# Single-residue edits in a minibinder against a Lactobacillales methyltransferase domain-containing protein

The target is a methyltransferase domain-containing protein from Lactobacillales.

Target sequence: MSYQTFAQVYDAIMDETLYDRWGQFVDKHLQNKKTNVLELACGTGALAVALSKRGYTVTGLDLSDNMLSLANERAMAEKIDLPLIQADMMELSEIGQYEAVTCFSDSLCYMPNEEAVLKVFQQVYNVLTESGTFLFDVHSTYQTDTVFPGYMFNDQSEEISFLWKSYAGEVPHSVEHDLTFFVYDEELDLYERYDETHNERTYSIEQYKDMLSKAGFSSIEVSADFGDAEVIEESPRWFFVCTK

Starting minibinder: MKLRNYLVTFLRENSKGKKYFIFINVEADEDTEDPYEKGYAKARKRIPEEDAGKLTLLSIEEQ

This is the structural model for those sequences.
Amino acid sequence: MSYQTFAQVYDAIMDETLYDRWGQFVDKHLQNKKTNVLELACGTGALAVALSKRGYTVTGLDLSDNMLSLANERAMAEKIDLPLIQADMMELSEIGQYEAVTCFSDSLCYMPNEEAVLKVFQQVYNVLTESGTFLFDVHSTYQTDTVFPGYMFNDQSEEISFLWKSYAGEVPHSVEHDLTFFVYDEELDLYERYDETHNERTYSIEQYKDMLSKAGFSSIEVSADFGDAEVIEESPRWFFVCTK
Amino acid sequence: MKLRNYLVTFLRENSKGKKYFIFINVEADEDTEDPYEKGYAKARKRIPEEDAGKLTLLSIEEQ
Repeated sequence: MSYQTFAQVYDAIMDETLYDRWGQFVDKHLQNKKTNVLELACGTGALAVALSKRGYTVTGLDLSDNMLSLANERAMAEKIDLPLIQADMMELSEIGQYEAVTCFSDSLCYMPNEEAVLKVFQQVYNVLTESGTFLFDVHSTYQTDTVFPGYMFNDQSEEISFLWKSYAGEVPHSVEHDLTFFVYDEELDLYERYDETHNERTYSIEQYKDMLSKAGFSSIEVSADFGDAEVIEESPRWFFVCTK
Repeated sequence: MKLRNYLVTFLRENSKGKKYFIFINVEADEDTEDPYEKGYAKARKRIPEEDAGKLTLLSIEEQ
């Protein structure tokens, strides 16, 4: 149906401890709490608000005005000053200069191909100040190739029933997520059904490093477990720290 | 003093003709403060520009 339904369900099922872990990862690599941060694909603003509470000067960016409406509601409720920009992260020209850019929760995996990922990296490079830092995470190829194909998950609350099925996609390191929601409508005393299909694609660490180098980044570090571990074959998620 | 929350929405067109929508939340005293002026100042402070790009006011909505 709409981004609002997906966003509301996503927030309801998201493990909130993950935002603290992303915040700790950012703290490890950004020593100055007054750092001016642009968060790409900020969605409903959960992480942007968490980073703002940690003292960072955050601007959130997302393509969806519905997501940004929810992000504004969250920022208001938390009394956080959070400027929001509706824009495509493949086109950031003249949007400002930032000491750091973040792009978390595998948001880059929603890009359709390598050319699009490279374009995002080029745009990020251009909006970073000298010696600026780009921090992002992606699914590992283990996650897309081994864990997700055949994955099934469901969760139920009084208001929402959620079904998730994942299948291997048609191109290397790609997956299709089929999501079904039954959302209680209190006014009608019934459940409305919504279905969404999401496609994600990742790349090898070597491919990401090649794209980052082509975009101009001089230092590229990769870790697992929010920066607390080295990458191993079965790491589900890779965390990149890139310096302009 | 009666503080209200406003969402101030700007359109910015860059030198390449690309359009950006910018949303600024402000808290303003309904009797003594102008949410437009507060929103404009925040937009210029937090989202800097490289040129004299125009911020066009699209709306002010009390939240």

All structures and binding outcomes described here are computed rather than measured.

Step 1. K42Y, in the binder's first helix, is predicted to bind far worse than the starting design, which serves as the first baseline. K42 lies against target D81 and forms a salt bridge with it. Tyrosine is neutral and bulkier, so the loss of that charge pair is a likely cause. The variant cannot be placed reliably on the target and is dropped.

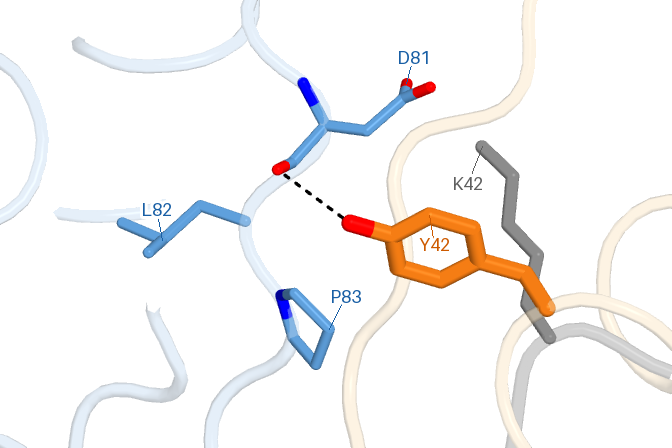
K42Y beside target D81, L82 and P83, with the old side chain in gray, the new one in orange and target residues in blue. Here and below, any dashes link polar atoms that lie close in one sampled model; a bond that most other predictions lack is treated as absent in the text.

Step 2. F21G, in the binder's second strand, is expected to reduce affinity sharply and is rejected. F21 makes a backbone-to-backbone hydrogen bond with target Q86 and also rests against that residue. The variant has no dependable bound structure. Glycine removes the ring and makes the backbone more flexible, which probably weakens both the packing and the strand pairing.

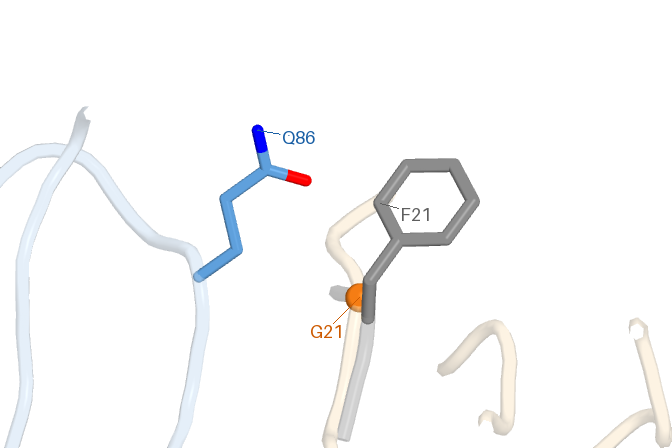
F21G next to target Q86.

Step 3. With I24L, on the same strand, the design is less likely to bind, by the model. I24 contacts target P83, whereas the position of the leucine variant is uncertain. The two side chains are alike in size and hydrophobicity, so the particular shape of leucine may fit poorly here. The baseline keeps I24.

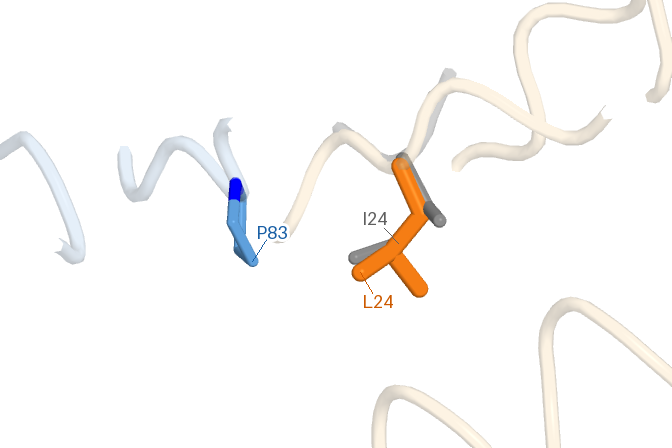
I24L with target P83.

Step 4. N25V, further along that strand, is predicted to be highly damaging and is discarded. N25 hydrogen-bonds to N72 and touches M76, both in a helical part of the target. No reliable complex emerges with valine. Although it generally suits strands, its side chain cannot form hydrogen bonds, which suggests that the polar link to target N72 matters.

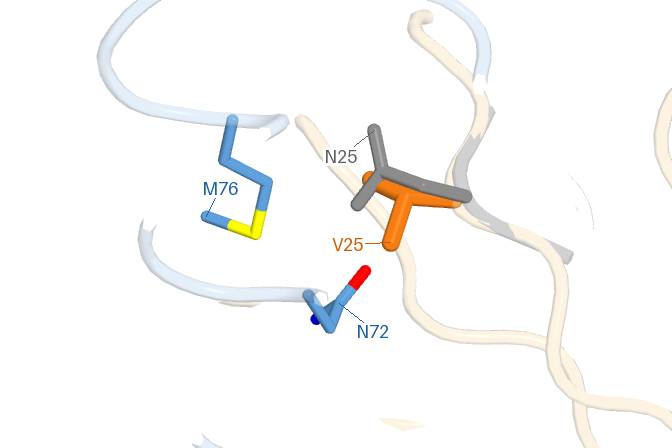
N25V laid onto the baseline's pose, with target N72 and M76.

Step 5. N25S is predicted to impair binding, though less severely than valine, and N25 stays. The variant's contacts cannot be assigned with confidence. Serine is polar but shorter than asparagine, so it may fall short of target N72 and M76. Taken together, the two edits suggest that this position needs both hydrogen-bonding ability and reach.

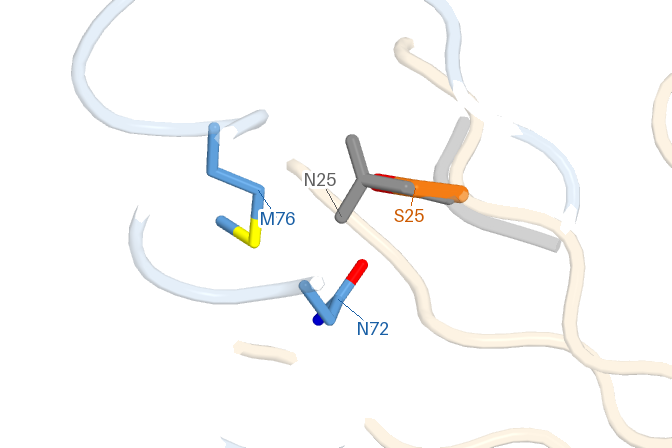
N25S near target N72 and M76.

Step 6. K42E makes the design far less likely to bind, by the model, and is not kept. The edit replaces the salt-bridge partner of target D81 with a second negative charge, and the binder finds no well-defined position. Repulsion may contribute, but the feature shared with K42Y is the missing positive charge.

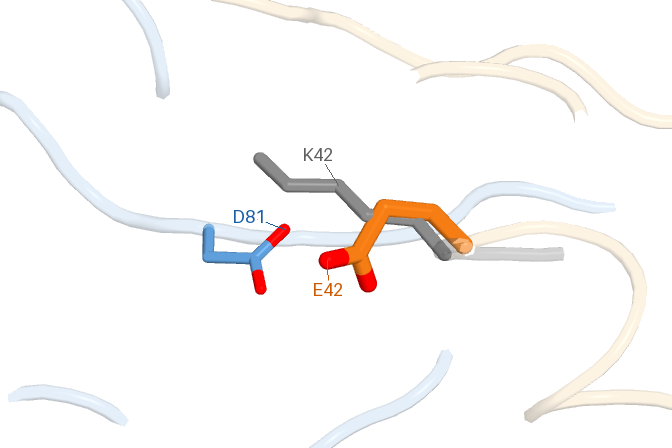
K42E laid onto the baseline's pose, with target D81.

Step 7. N14Y, in the binder's first strand, is predicted to bind worse and is set aside. N14 fits against a target loop, hydrogen-bonding to the backbone and side chain of S93 and contacting E94. The variant's bound arrangement is uncertain, but a large aromatic ring is unlikely to reproduce the close bonds of a small amide.

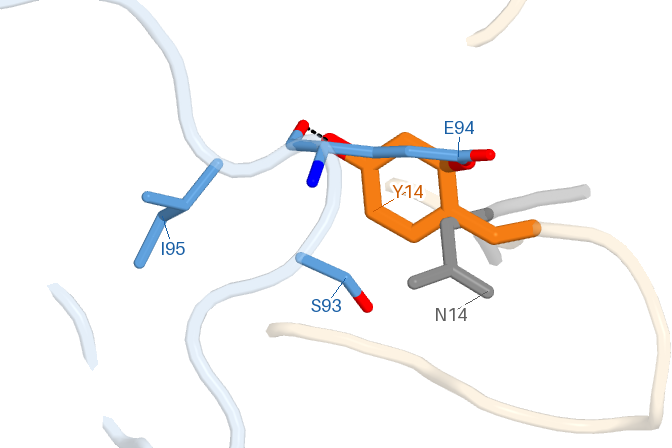
N14Y beside target S93, E94 and I95.

Step 8. F23R is predicted to impair binding severely, so the baseline is unchanged. F23, in the binder's second strand, pairs its backbone with that of target L84 and packs against target L68 and L84. Arginine yields no trustworthy complex, plausibly because it brings a charge to a hydrophobic patch that the phenyl ring covers well.

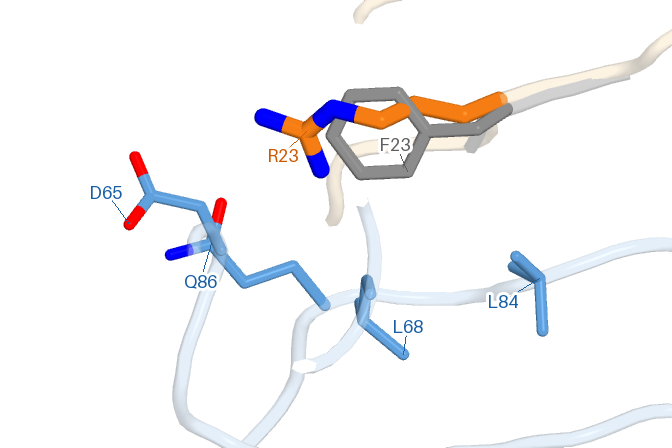
F23R laid onto the baseline's pose, with target D65, L68, L84 and Q86.

Step 9. K18N, early in the binder's second strand, is predicted to be tolerated, with no clear gain or loss. Asparagine contacts target E91 as lysine does, while binder R46 loses a hydrogen bond to the backbone of target V58. K18 forms no salt bridge with E91, which may explain why its charge is dispensable. The edit is not carried forward.

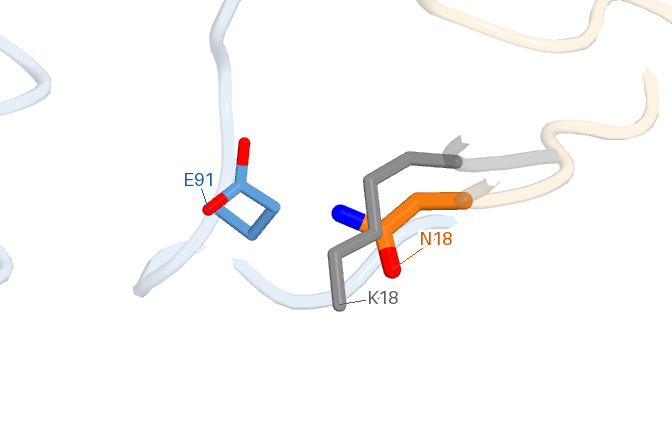
K18N next to target E91.

Step 10. D51I, in the binder's second helix, is expected to enhance affinity greatly and enters the baseline. D51 has no stable contact with the target, whereas I51 lies against target loop residues E94, G96 and Q97. The benefit probably comes from adding nonpolar packing while removing a negative charge near an acidic loop. Other contacts also shift. Binder R12 trades a hydrogen bond to the backbone of target E94 for a salt bridge with that residue. Target E91 gains a salt bridge from binder K16 and a hydrogen bond from binder N14, which releases the backbone of target S93. Binder R46 loses its salt bridge with target D81.

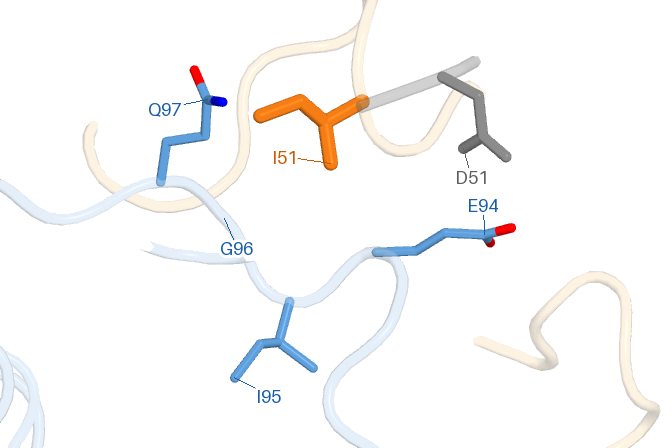
D51I with target E94, I95, G96 and Q97, the previous binder laid onto the new pose.

Step 11. K18V is predicted to be highly advantageous and joins D51I in the baseline. Valine, like lysine, contacts target E91. Binder N14 regains its bond to the backbone of target S93, and binder P48 now meets target G96. The links from binder N14 and K16 to target E91 disappear, as does a hydrogen bond from binder R46 to target T59. These exchanges do not readily explain so large an effect. One possibility is that valine, being β-branched and hydrophobic, steadies the second strand better than lysine or asparagine.

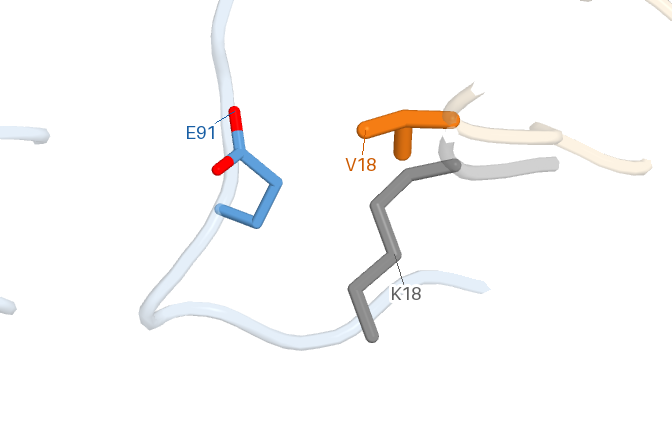
K18V next to target E91.

Step 12. I47L, in the loop between the binder's helices, is predicted to improve binding and is carried forward. In the baseline I47 touches target P83, while L47 rests on T59 in a target strand. Binder E50 also gains a hydrogen bond to the backbone of target G96. Leucine's different branching may let the loop and the following helix settle more snugly.

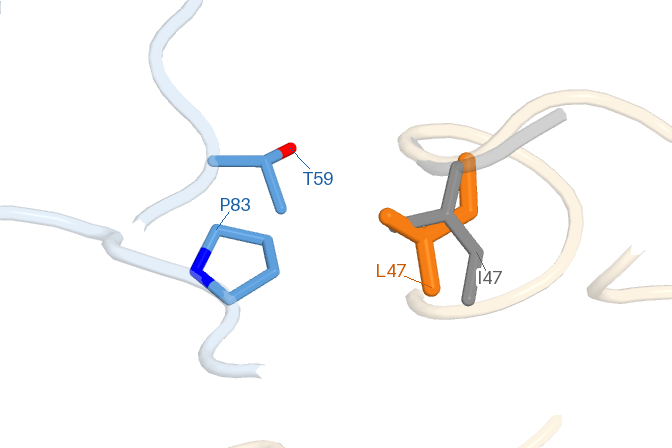
I47L with target T59 and P83.

Step 13. E62R, in the binder's third strand, is expected to leave affinity about the same and is not adopted. Neither glutamate nor arginine makes lasting contact with the target, which is probably why even a charge reversal matters little.

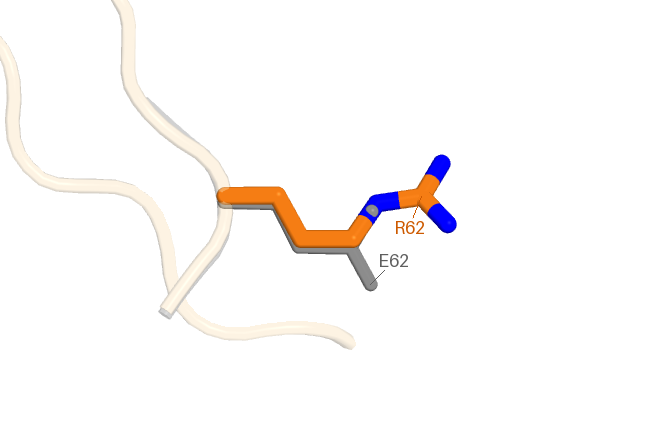
E62R, with no target residue close enough to be drawn.

Step 14. V18I is predicted to bind about as well as the baseline, which retains V18. The contact with target E91 persists. At target S93, binder Y20 gains packing while binder N14 loses a hydrogen bond. Isoleucine is also β-branched and hydrophobic, consistent with a preference for that class of side chain at position 18.

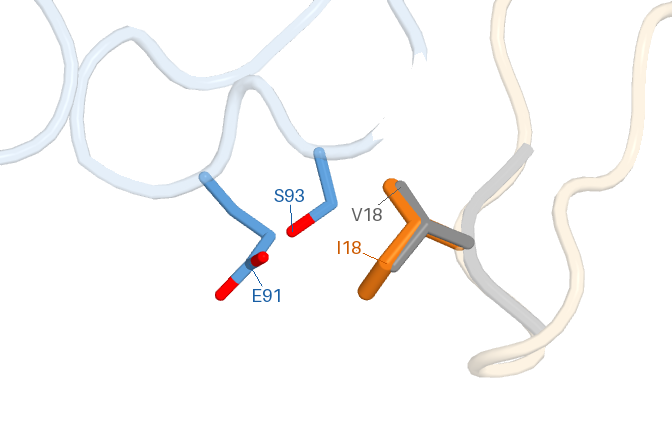
V18I near target E91 and S93.

Step 15. I24M is predicted to be tolerated without advantage, so I24 stays. Methionine preserves the contact with target P83, suggesting that β-branching is not required here. Its flexible chain may adapt where leucine's forked end does not, although leucine was tested on an earlier baseline.

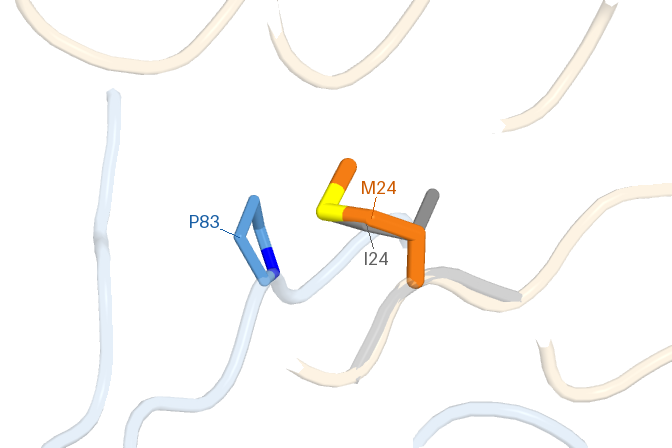
I24M with target P83.

Step 16. I51M leaves the design about as likely to bind, by the model, and is not kept. In this baseline I51 contacts target I95, and methionine reaches both I95 and I85. However, binder Y20 loses contact with target I85, and binder L47 with target T59. Binder E50 gives up its bond to the backbone of target G96 and approaches the like charge of target E94. The gains and losses appear to cancel.

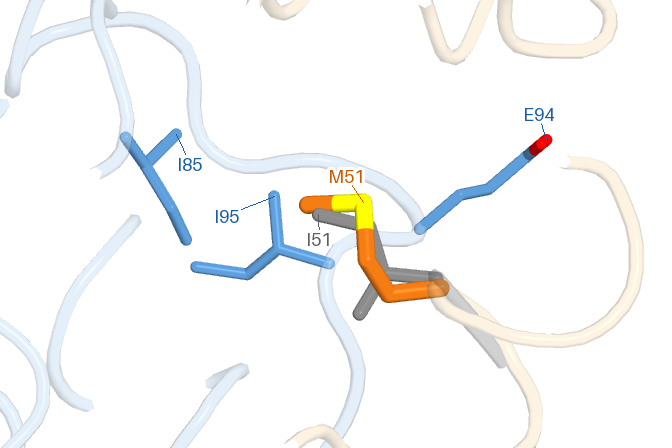
I51M beside target I85, E94 and I95.

The best design in the series combines D51I, K18V and I47L, and is predicted to bind far better than the starting design, with a confidently modelled interface.

Final minibinder: MKLRNYLVTFLRENSKGVKYFIFINVEADEDTEDPYEKGYAKARKRLPEEIAGKLTLLSIEEQ

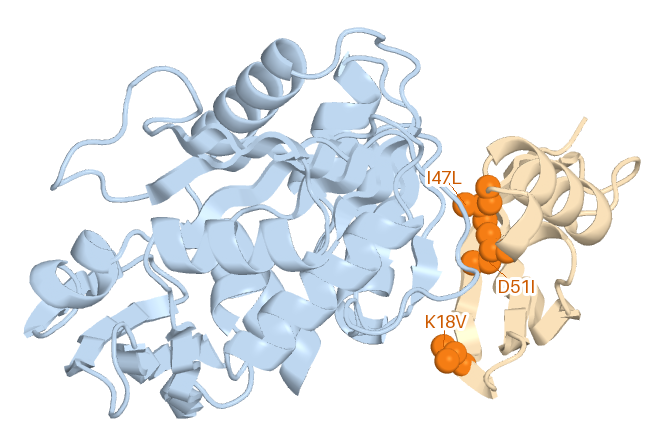
The final complex, with the target in pale blue, the binder in pale orange and the side chains that differ from the start as orange spheres.

The predictions favor a binder whose second strand pairs with the target strand at L84 and Q86, using binder F23 and F21. Both positions suit a phenyl ring, with F23 covering target L68 and L84. On the same binder strand, position 18 favors valine or isoleucine, position 24 accepts isoleucine or methionine against target P83, and position 25 favors asparagine for its bond to target N72.

Around this core, the predictions favor a positive charge at binder position 42 opposite target D81, and a small amide at position 14 for target S93. Leucine is preferred at binder position 47, against target T59, and a hydrophobic residue such as isoleucine or methionine at position 51, near target I95. Binder R12, S15, Y20 and R46 also make substantial contacts, though no edit tests them.

The changes to avoid, by the model, are glycine or arginine in place of the strand's phenylalanines at 21 and 23 respectively, loss of the positive charge at 42, and replacement of either N14 or N25 with a side chain unable to match its hydrogen bonds. Aspartate at 51 is strongly disfavored. Even conservative edits depend on their site, since changing isoleucine to leucine is predicted to improve binding at position 47 and impair it at position 24.